Client: My target is an AIG1-type G domain-containing protein from Adineta ricciae. How does the starting minibinder sit on it?

Target: MAQTLIKTKLNLIPLKYKSCAVVVGKTGVGKSVLIGGLCRSNENFRNTVVHGDVTFCLIDSPGIDTLRQTPENWNLLRNALTAKCINTIFVIIKYDFSLERMLEDFNEIRRLMGKFSTRFVVMVSHWDAAQEPNEDFRKICSSFENICSNVIFYSMDSPKNDLAGLMYGCICHMSRDKLTISDEEFSKWKEQY

Starting binder: MRVHSLEEAKAAIRRSGRAIQEFLVDALNDRGRPIRKRLNLLQRDGRVIAAQVHYLGEIEAAR

The two are predicted to dock like this:
């Protein structure tokens, strides 16, 4: 209640966003840098991206690689996915010259939350590290064409306003729905992960 | 604008000088099947710095 009212009064931003997405990935992939560069201050727990006259919500989540060592992060992950209606799950994968390592990182996320895979947009971070960007682009796109229709390639020096536009272009074509994870499903996630 | 590769798209956006440009990419996938993708390129100072790809699916082979 108070957080919502403060956001409305201070920013004149609507209480309910038109579109909303969750960001997932391992620690070190650049997830925090992306969210920090795109979103307004989180002083009032606002995860709002403004792109022209459009706004959308970006919800952070704990690095998936912390779940085994920090069990409290399971509840944070569940809340990130289920607390609000969302359009999209941005899956951040760090560029690696080994396509096999990139796919392994993606498949770890897909094994965990593949129930929601129709909402995935893959974001390949650190694209500026690619030595053979044309060939790597082709290989990466080919690997995802039957798994995920949308892939974004970016680096830290990508302009955030333009990057937000690319992200919104993916979000706006997905329906916004409340995702559910039952207690039984959640227990299975924790056992099998 | 229709192109057949990322290389063609990069050349085209460099020629146009636009900060962002959309392309349709018609290409063969690794199994030799014709596919279509929508590609948006971002450039700064003549260098492509981000890309967004939307896979549109397989298309009919040319007759």
């Amino acid at each position: 209640m108070a957080q919502t009212l403060i956001k409305t009064k201070l920013n004149l931003i609507p209480l309910k966003y038109k579109s909303c997405a969750v960001v997932v990935g391992k620690t070190g992939v650049g997830k925090s840098v992306l969210i920090g560069g795109l979103c307004r201050s989180n002083e009032n727990f606002r995860n709002t991206v403004v792109h022209g006259d459009v706004t959308f919500c970006l919800i952070d989540s704990p690095g998936i690689d912390t779940l085994r060592q920090t069990p409290e992060n399971w509840n944070l992950l569940r809340n990130a996915l289920t607390a609000k209606c969302i359009n999209t799950i941005f899956v951040i994968i760090k560029y690696d010259f080994s396509l096999e390592r990139m796919l392994e990182d993606f498949n770890e996320i897909r094994r965990l939350m593949g129930k929601f895979s129709t909402r995935f947009v893959v974001m390949v971070s650190h694209w500026d590290a690619a030595q053979e960007p044309n060939e790597d682009f082709r290989k990466i796109c080919s690997s995802f064409e039957n798994i995920c229709s949308n892939v974004i390639f970016y680096s830290m020096d990508s302009p955030k306003n333009d990057l937000a536009g690319l992200m919104y272009g993916c979000i706006c074509h997905m329906s916004r729905d409340k995702l559910t994870i039952s207690d039984e499903e959640f227990s299975k996630w924790k056992e099998q992960y | 604008m229709r192109v057949h590769s990322l290389e063609e798209a990069k050349a085209a956006i460099r020629r146009s000088g636009r900060a962002i440009q959309e392309f349709l990419v018609d290409a063969l996938n690794d199994r030799g099947r014709p596919i279509r993708k929508r590609l948006n390129l971002l450039q700064r100072d003549g260098r492509v710095i981000a890309a967004q790809v939307h896979y549109l699916g397989e298309i009919e082979a040319a007759r």

Consultant: The structures and binding changes here are all computational predictions, not experimental observations. The binder's fourth strand pairs with a target strand: A51, V53 and Y55 make backbone hydrogen bonds to the target's F153, V151 and S149. From the binder's first helix, L6 rests against the target's N134 and F137, and K10 hydrogen-bonds to N134. Binder D30, in a loop, forms a salt bridge with target R138.

Client: The first round is Q52→H + V53→A. What happens?

Consultant: It is a better predicted binder and becomes the parent. H52 keeps glutamine's contacts with the target's I152, L166 and C170 and adds a hydrogen bond to N150, which binder H54 gives up. A53 loses target C141 but retains F137 and the backbone pairing. Histidine may suit a site that is both greasy and polar, though either mutation could be responsible.

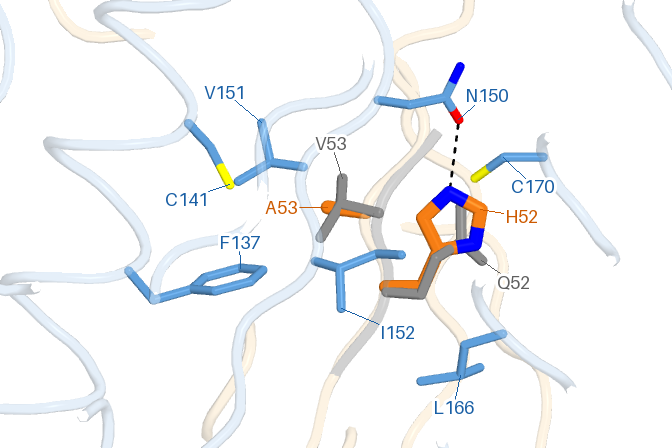
Q52→H + V53→A near target F137, N150 and I152, with old side chains gray, new ones orange and target residues blue. Each close-up shows one of several predicted models, with close polar atoms joined by dashes; only those that persist from model to model count as bonds in the text.

Client: And L6→F + Y55→L?

Consultant: That scores below the parent. F6 on the helix still meets target N134 and F137, and L55 on the pairing strand still meets E145 and S149. Leucine may cover that polar patch less well than tyrosine, but the contacts don't settle the cause.

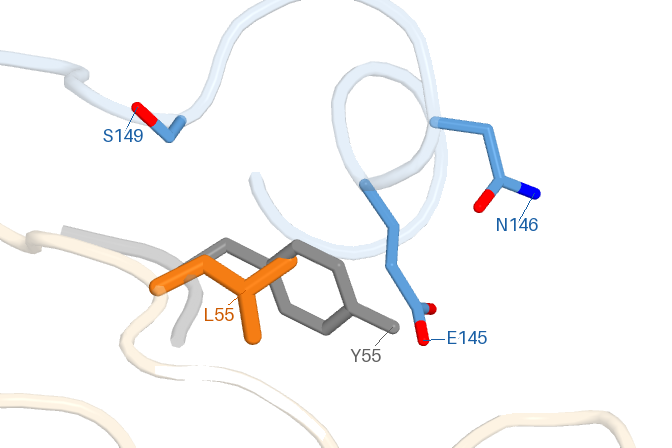
Y55→L beside target E145, N146 and S149.

Client: What about D30→W + Y55→E?

Consultant: It is a far poorer predicted binder, with no reliable placement on the target. Tryptophan cannot replace the loop's salt bridge to target R138, and glutamate would bring a negative charge near target E145. Both are plausible liabilities.

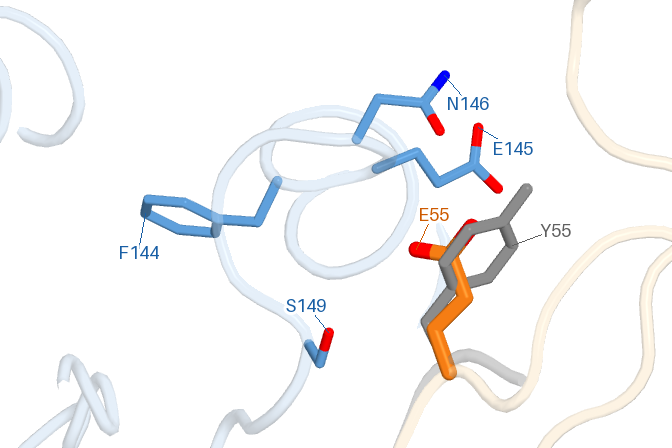
Y55→E with target F144, E145 and S149.

Client: How does K10→D + H52→F fare?

Consultant: It scores far below the parent, and its binding geometry is uncertain. Aspartate may be too short to reproduce the helix's hydrogen bond to target N134. Phenylalanine could suit the greasy I152 and L166, but it cannot make histidine's bond to N150.

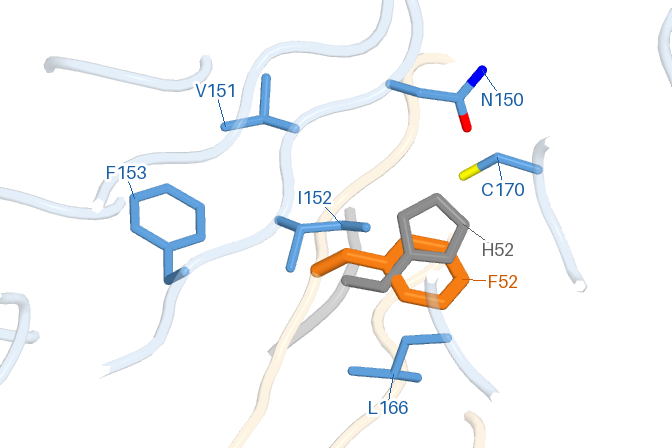
H52→F, overlaid on the earlier pose, near target N150, I152 and L166.

Client: Next is L6→S + K10→N.

Consultant: This is expected to reduce affinity sharply. N10 still hydrogen-bonds to target N134, while S6 loses N134 and touches only F137. With both side chains shortened, the helix probably buries less of the target's surface.

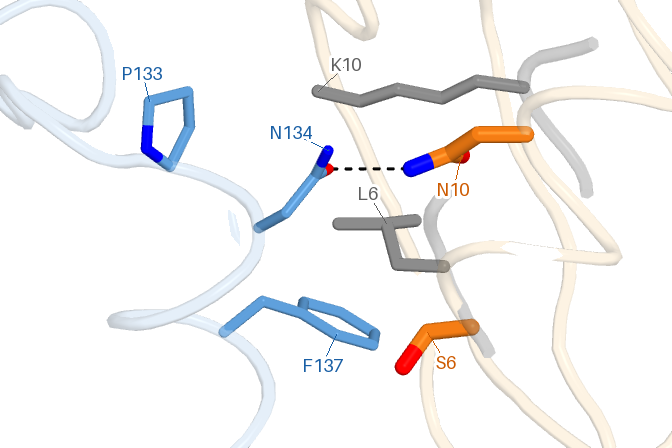
L6→S + K10→N facing target P133, N134 and F137.

Client: What does R47→Y + A50→R do?

Consultant: It is predicted to destabilize the complex severely, leaving no trustworthy pose. Tyrosine cannot keep arginine's salt bridge with target D157. A50 lies against target Y154, where a long, charged side chain might disturb the strand pairing.

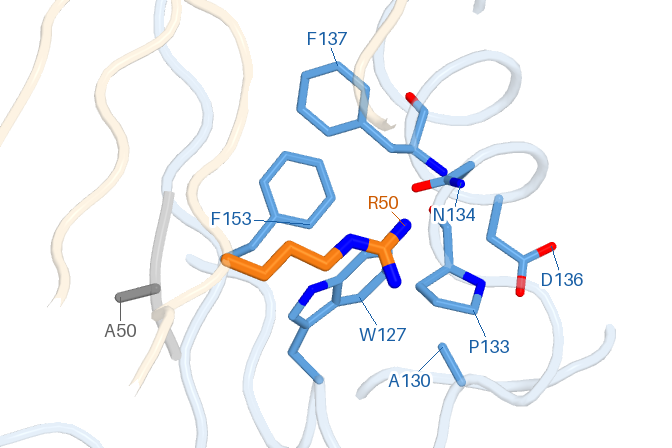
A50→R, overlaid on the earlier pose, with target W127, F137 and F153.

Client: And K10→L + N29→D?

Consultant: It is a poorer predicted binder. L10 touches target N134 without hydrogen-bonding to it. On the second strand, N29 bonds to target E145, whereas D29 hardly reaches it, perhaps because like charges repel. Binder E7 and K37 gain salt bridges to R138 and E145 respectively, but D30 loses its own.

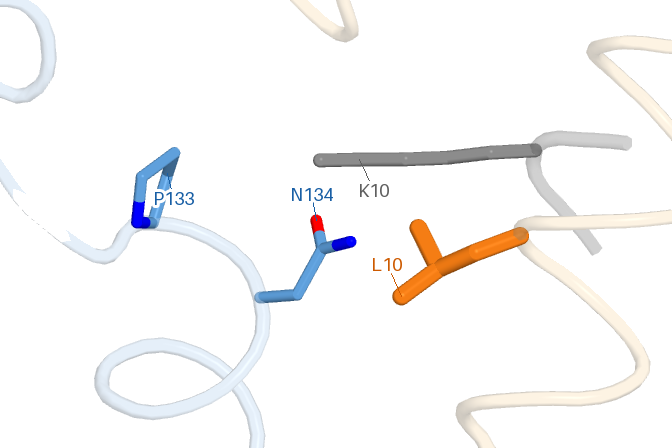
K10→L next to target P133 and N134.

Client: How about L6→Y + K37→Y?

Consultant: The pair is expected to enhance affinity, so it is the new parent. Y6 keeps leucine's partners, target N134 and F137. On the third strand, Y37 holds on to F137 but drops lysine's contact with C141. The tyrosines may enclose the aromatic F137 more fully, although the contacts alone don't explain the gain or assign it to either mutation.

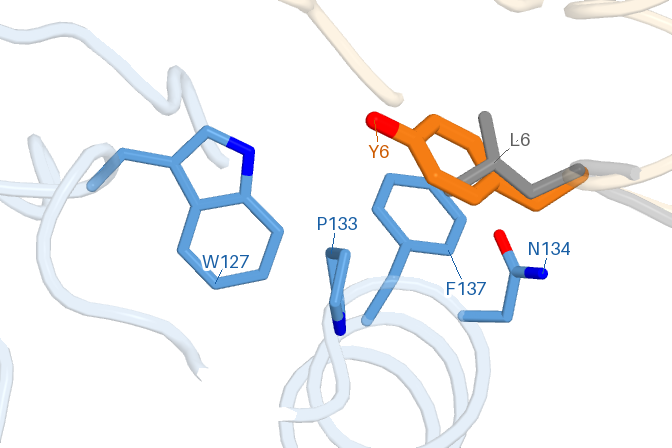
L6→Y among target W127, P133, N134 and F137.

Client: What comes of N29→Y + A51→L?

Consultant: It scores far below the parent, and the binder moves. Y29 trades the hydrogen bond with target E145 for contact with N161. L51 pairs with target V151 instead of F153, its side chain now against I152 and L166, which suggests that the strand has slipped out of register.

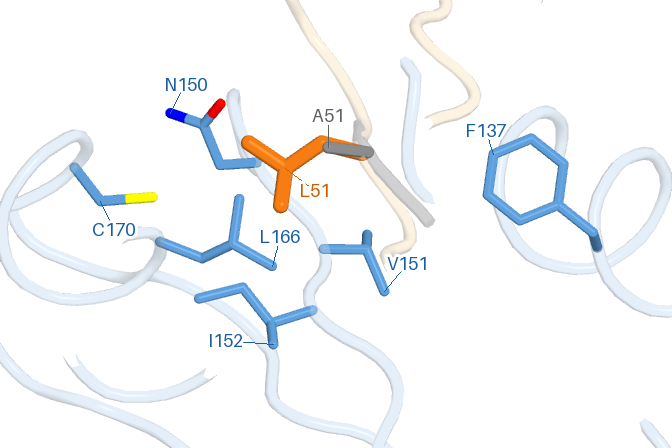
A51→L near target V151, I152 and L166, with the old binder overlaid on the new pose.

Client: And I35→V + R44→K?

Consultant: Predicted binding is essentially unchanged, so the parent stays. Both are conservative swaps on the fringe of the third strand. V35 only grazes target E145, as isoleucine does, and K44 loses arginine's faint contact with D157 and P159. Binder Y6 also reaches target W127 and P133, with no evident net benefit.

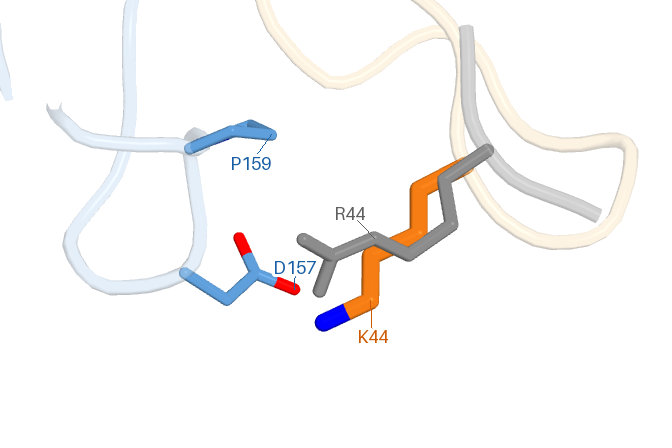
R44→K beside target D157 and P159.

Client: Where does A53→S + Y55→N land?

Consultant: It is predicted to destabilize the complex. Both backbone bonds survive, but S53 puts a hydroxyl against the target's nonpolar F137, and the shorter N55 loses tyrosine's contact with E145. Either could weaken the packing along the paired strands.

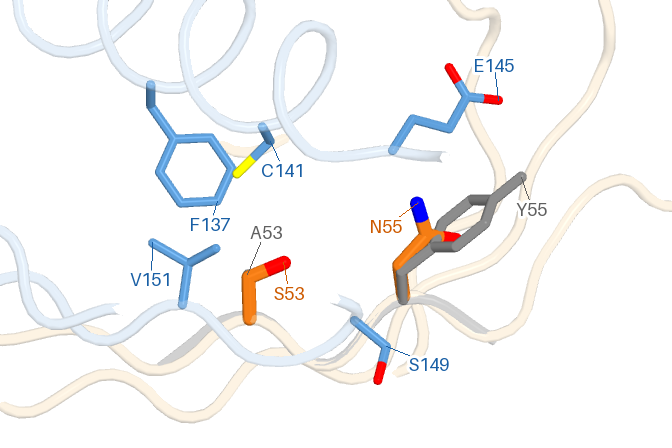
A53→S + Y55→N with target F137, E145, S149 and V151.

Client: What about E7→K + A51→M?

Consultant: It scores about level with the parent and is not carried forward. K7 touches target N134 just as glutamate does, so charge seems to matter little at this helix position. M51 keeps the pairing with F153 and extends to W127 and F137. Flexible, nonpolar methionine apparently fits among these target rings.

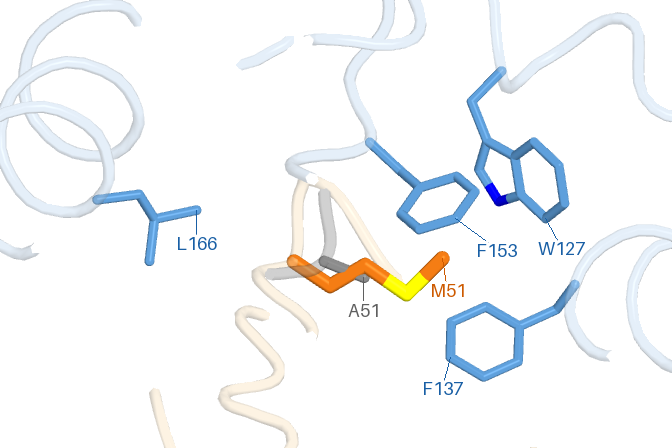
A51→M amid target W127, F137 and F153.

Client: And I35→L + A51→R?

Consultant: That is a much poorer predicted binder. L35 remains marginal to target E145. R51 reaches the same rings as methionine, but brings a charge into a hydrophobic site, probably at a cost. Binder K10 also loses its hydrogen bond to target N134.

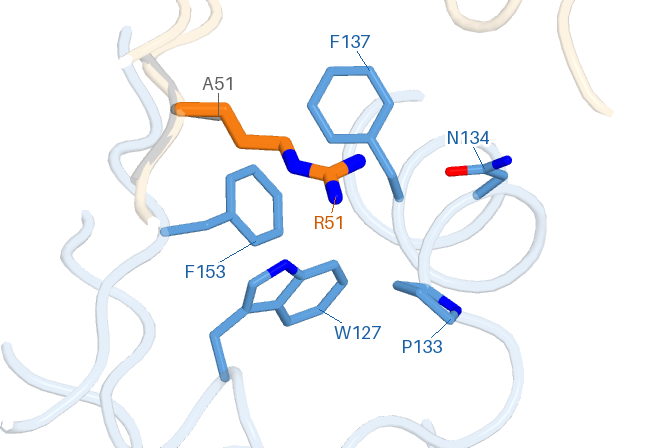
A51→R against target W127, F137 and F153.

Client: How does Y6→A + A51→L do?

Consultant: It is expected to reduce affinity greatly, and the binder repositions. L51 stays paired with target F153 this time and adds F137. However, A6 loses tyrosine's hold on N134 and F137, and binder E7 and K10 also let go of N134. The helix seems to have lost its anchor, though branched leucine may contribute too.

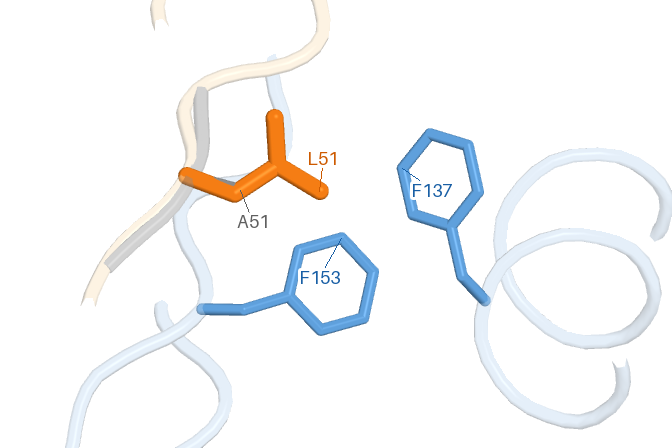
A51→L beside target F137 and F153.

Client: And Y6→D + I35→K?

Consultant: It scores well below the parent, with the binder displaced. Where isoleucine only skims target E145, K35 forms a salt bridge with it and hydrogen-bonds to S142. Yet D6 makes no lasting contact, and binder E7 and K10 again leave N134. A small acid is probably a poor substitute for a ring beside target F137.

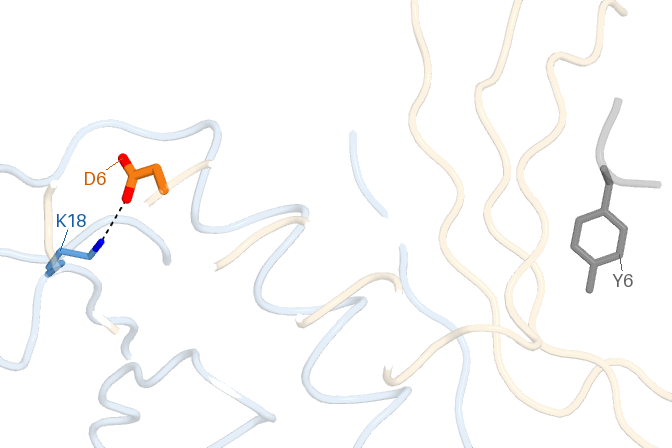
Y6→D with target K18, the old binder overlaid on the new pose.

Client: Which design is best overall?

Consultant: The one carrying Q52→H + V53→A and L6→Y + K37→Y. It is a better predicted binder than the start, and its interface is modelled with confidence.

Final binder: MRVHSYEEAKAAIRRSGRAIQEFLVDALNDRGRPIRYRLNLLQRDGRVIAAHAHYLGEIEAAR

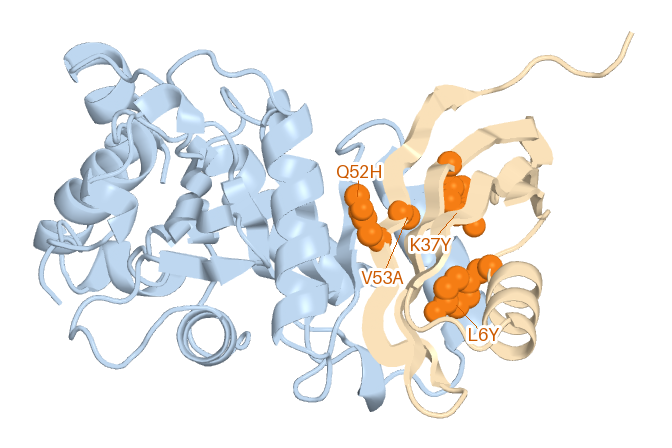
The final complex, target pale blue and binder pale orange, with side chains that differ from the start as orange spheres.

Client: So what does this target want from a binder?

Consultant: Mutations come in pairs, so single-position preferences are inferences. The predictions favor a strand paired in register with target F153, V151 and S149 through binder positions 51, 53 and 55. Alanine suits 51 and 53, with methionine tolerated at 51. Histidine at 52 spans the target's greasy I152 and L166 and its polar N150, and tyrosine at 55 covers E145.

Around target F137, they favor tyrosines at binder positions 6 and 37, supported by L39. At the polar edges, they favor keeping binder K10 for target N134, N29 for E145 and D30 for R138. Binder positions 7, 35 and 44 look more permissive.

They argue against small or acidic residues at binder position 6, leucine or arginine at 51, and acids facing target E145. Every variant replacing K10 or Y55 is also a poorer predicted binder. New salt bridges are not expected to compensate when the helix loses its grip on target N134 and F137.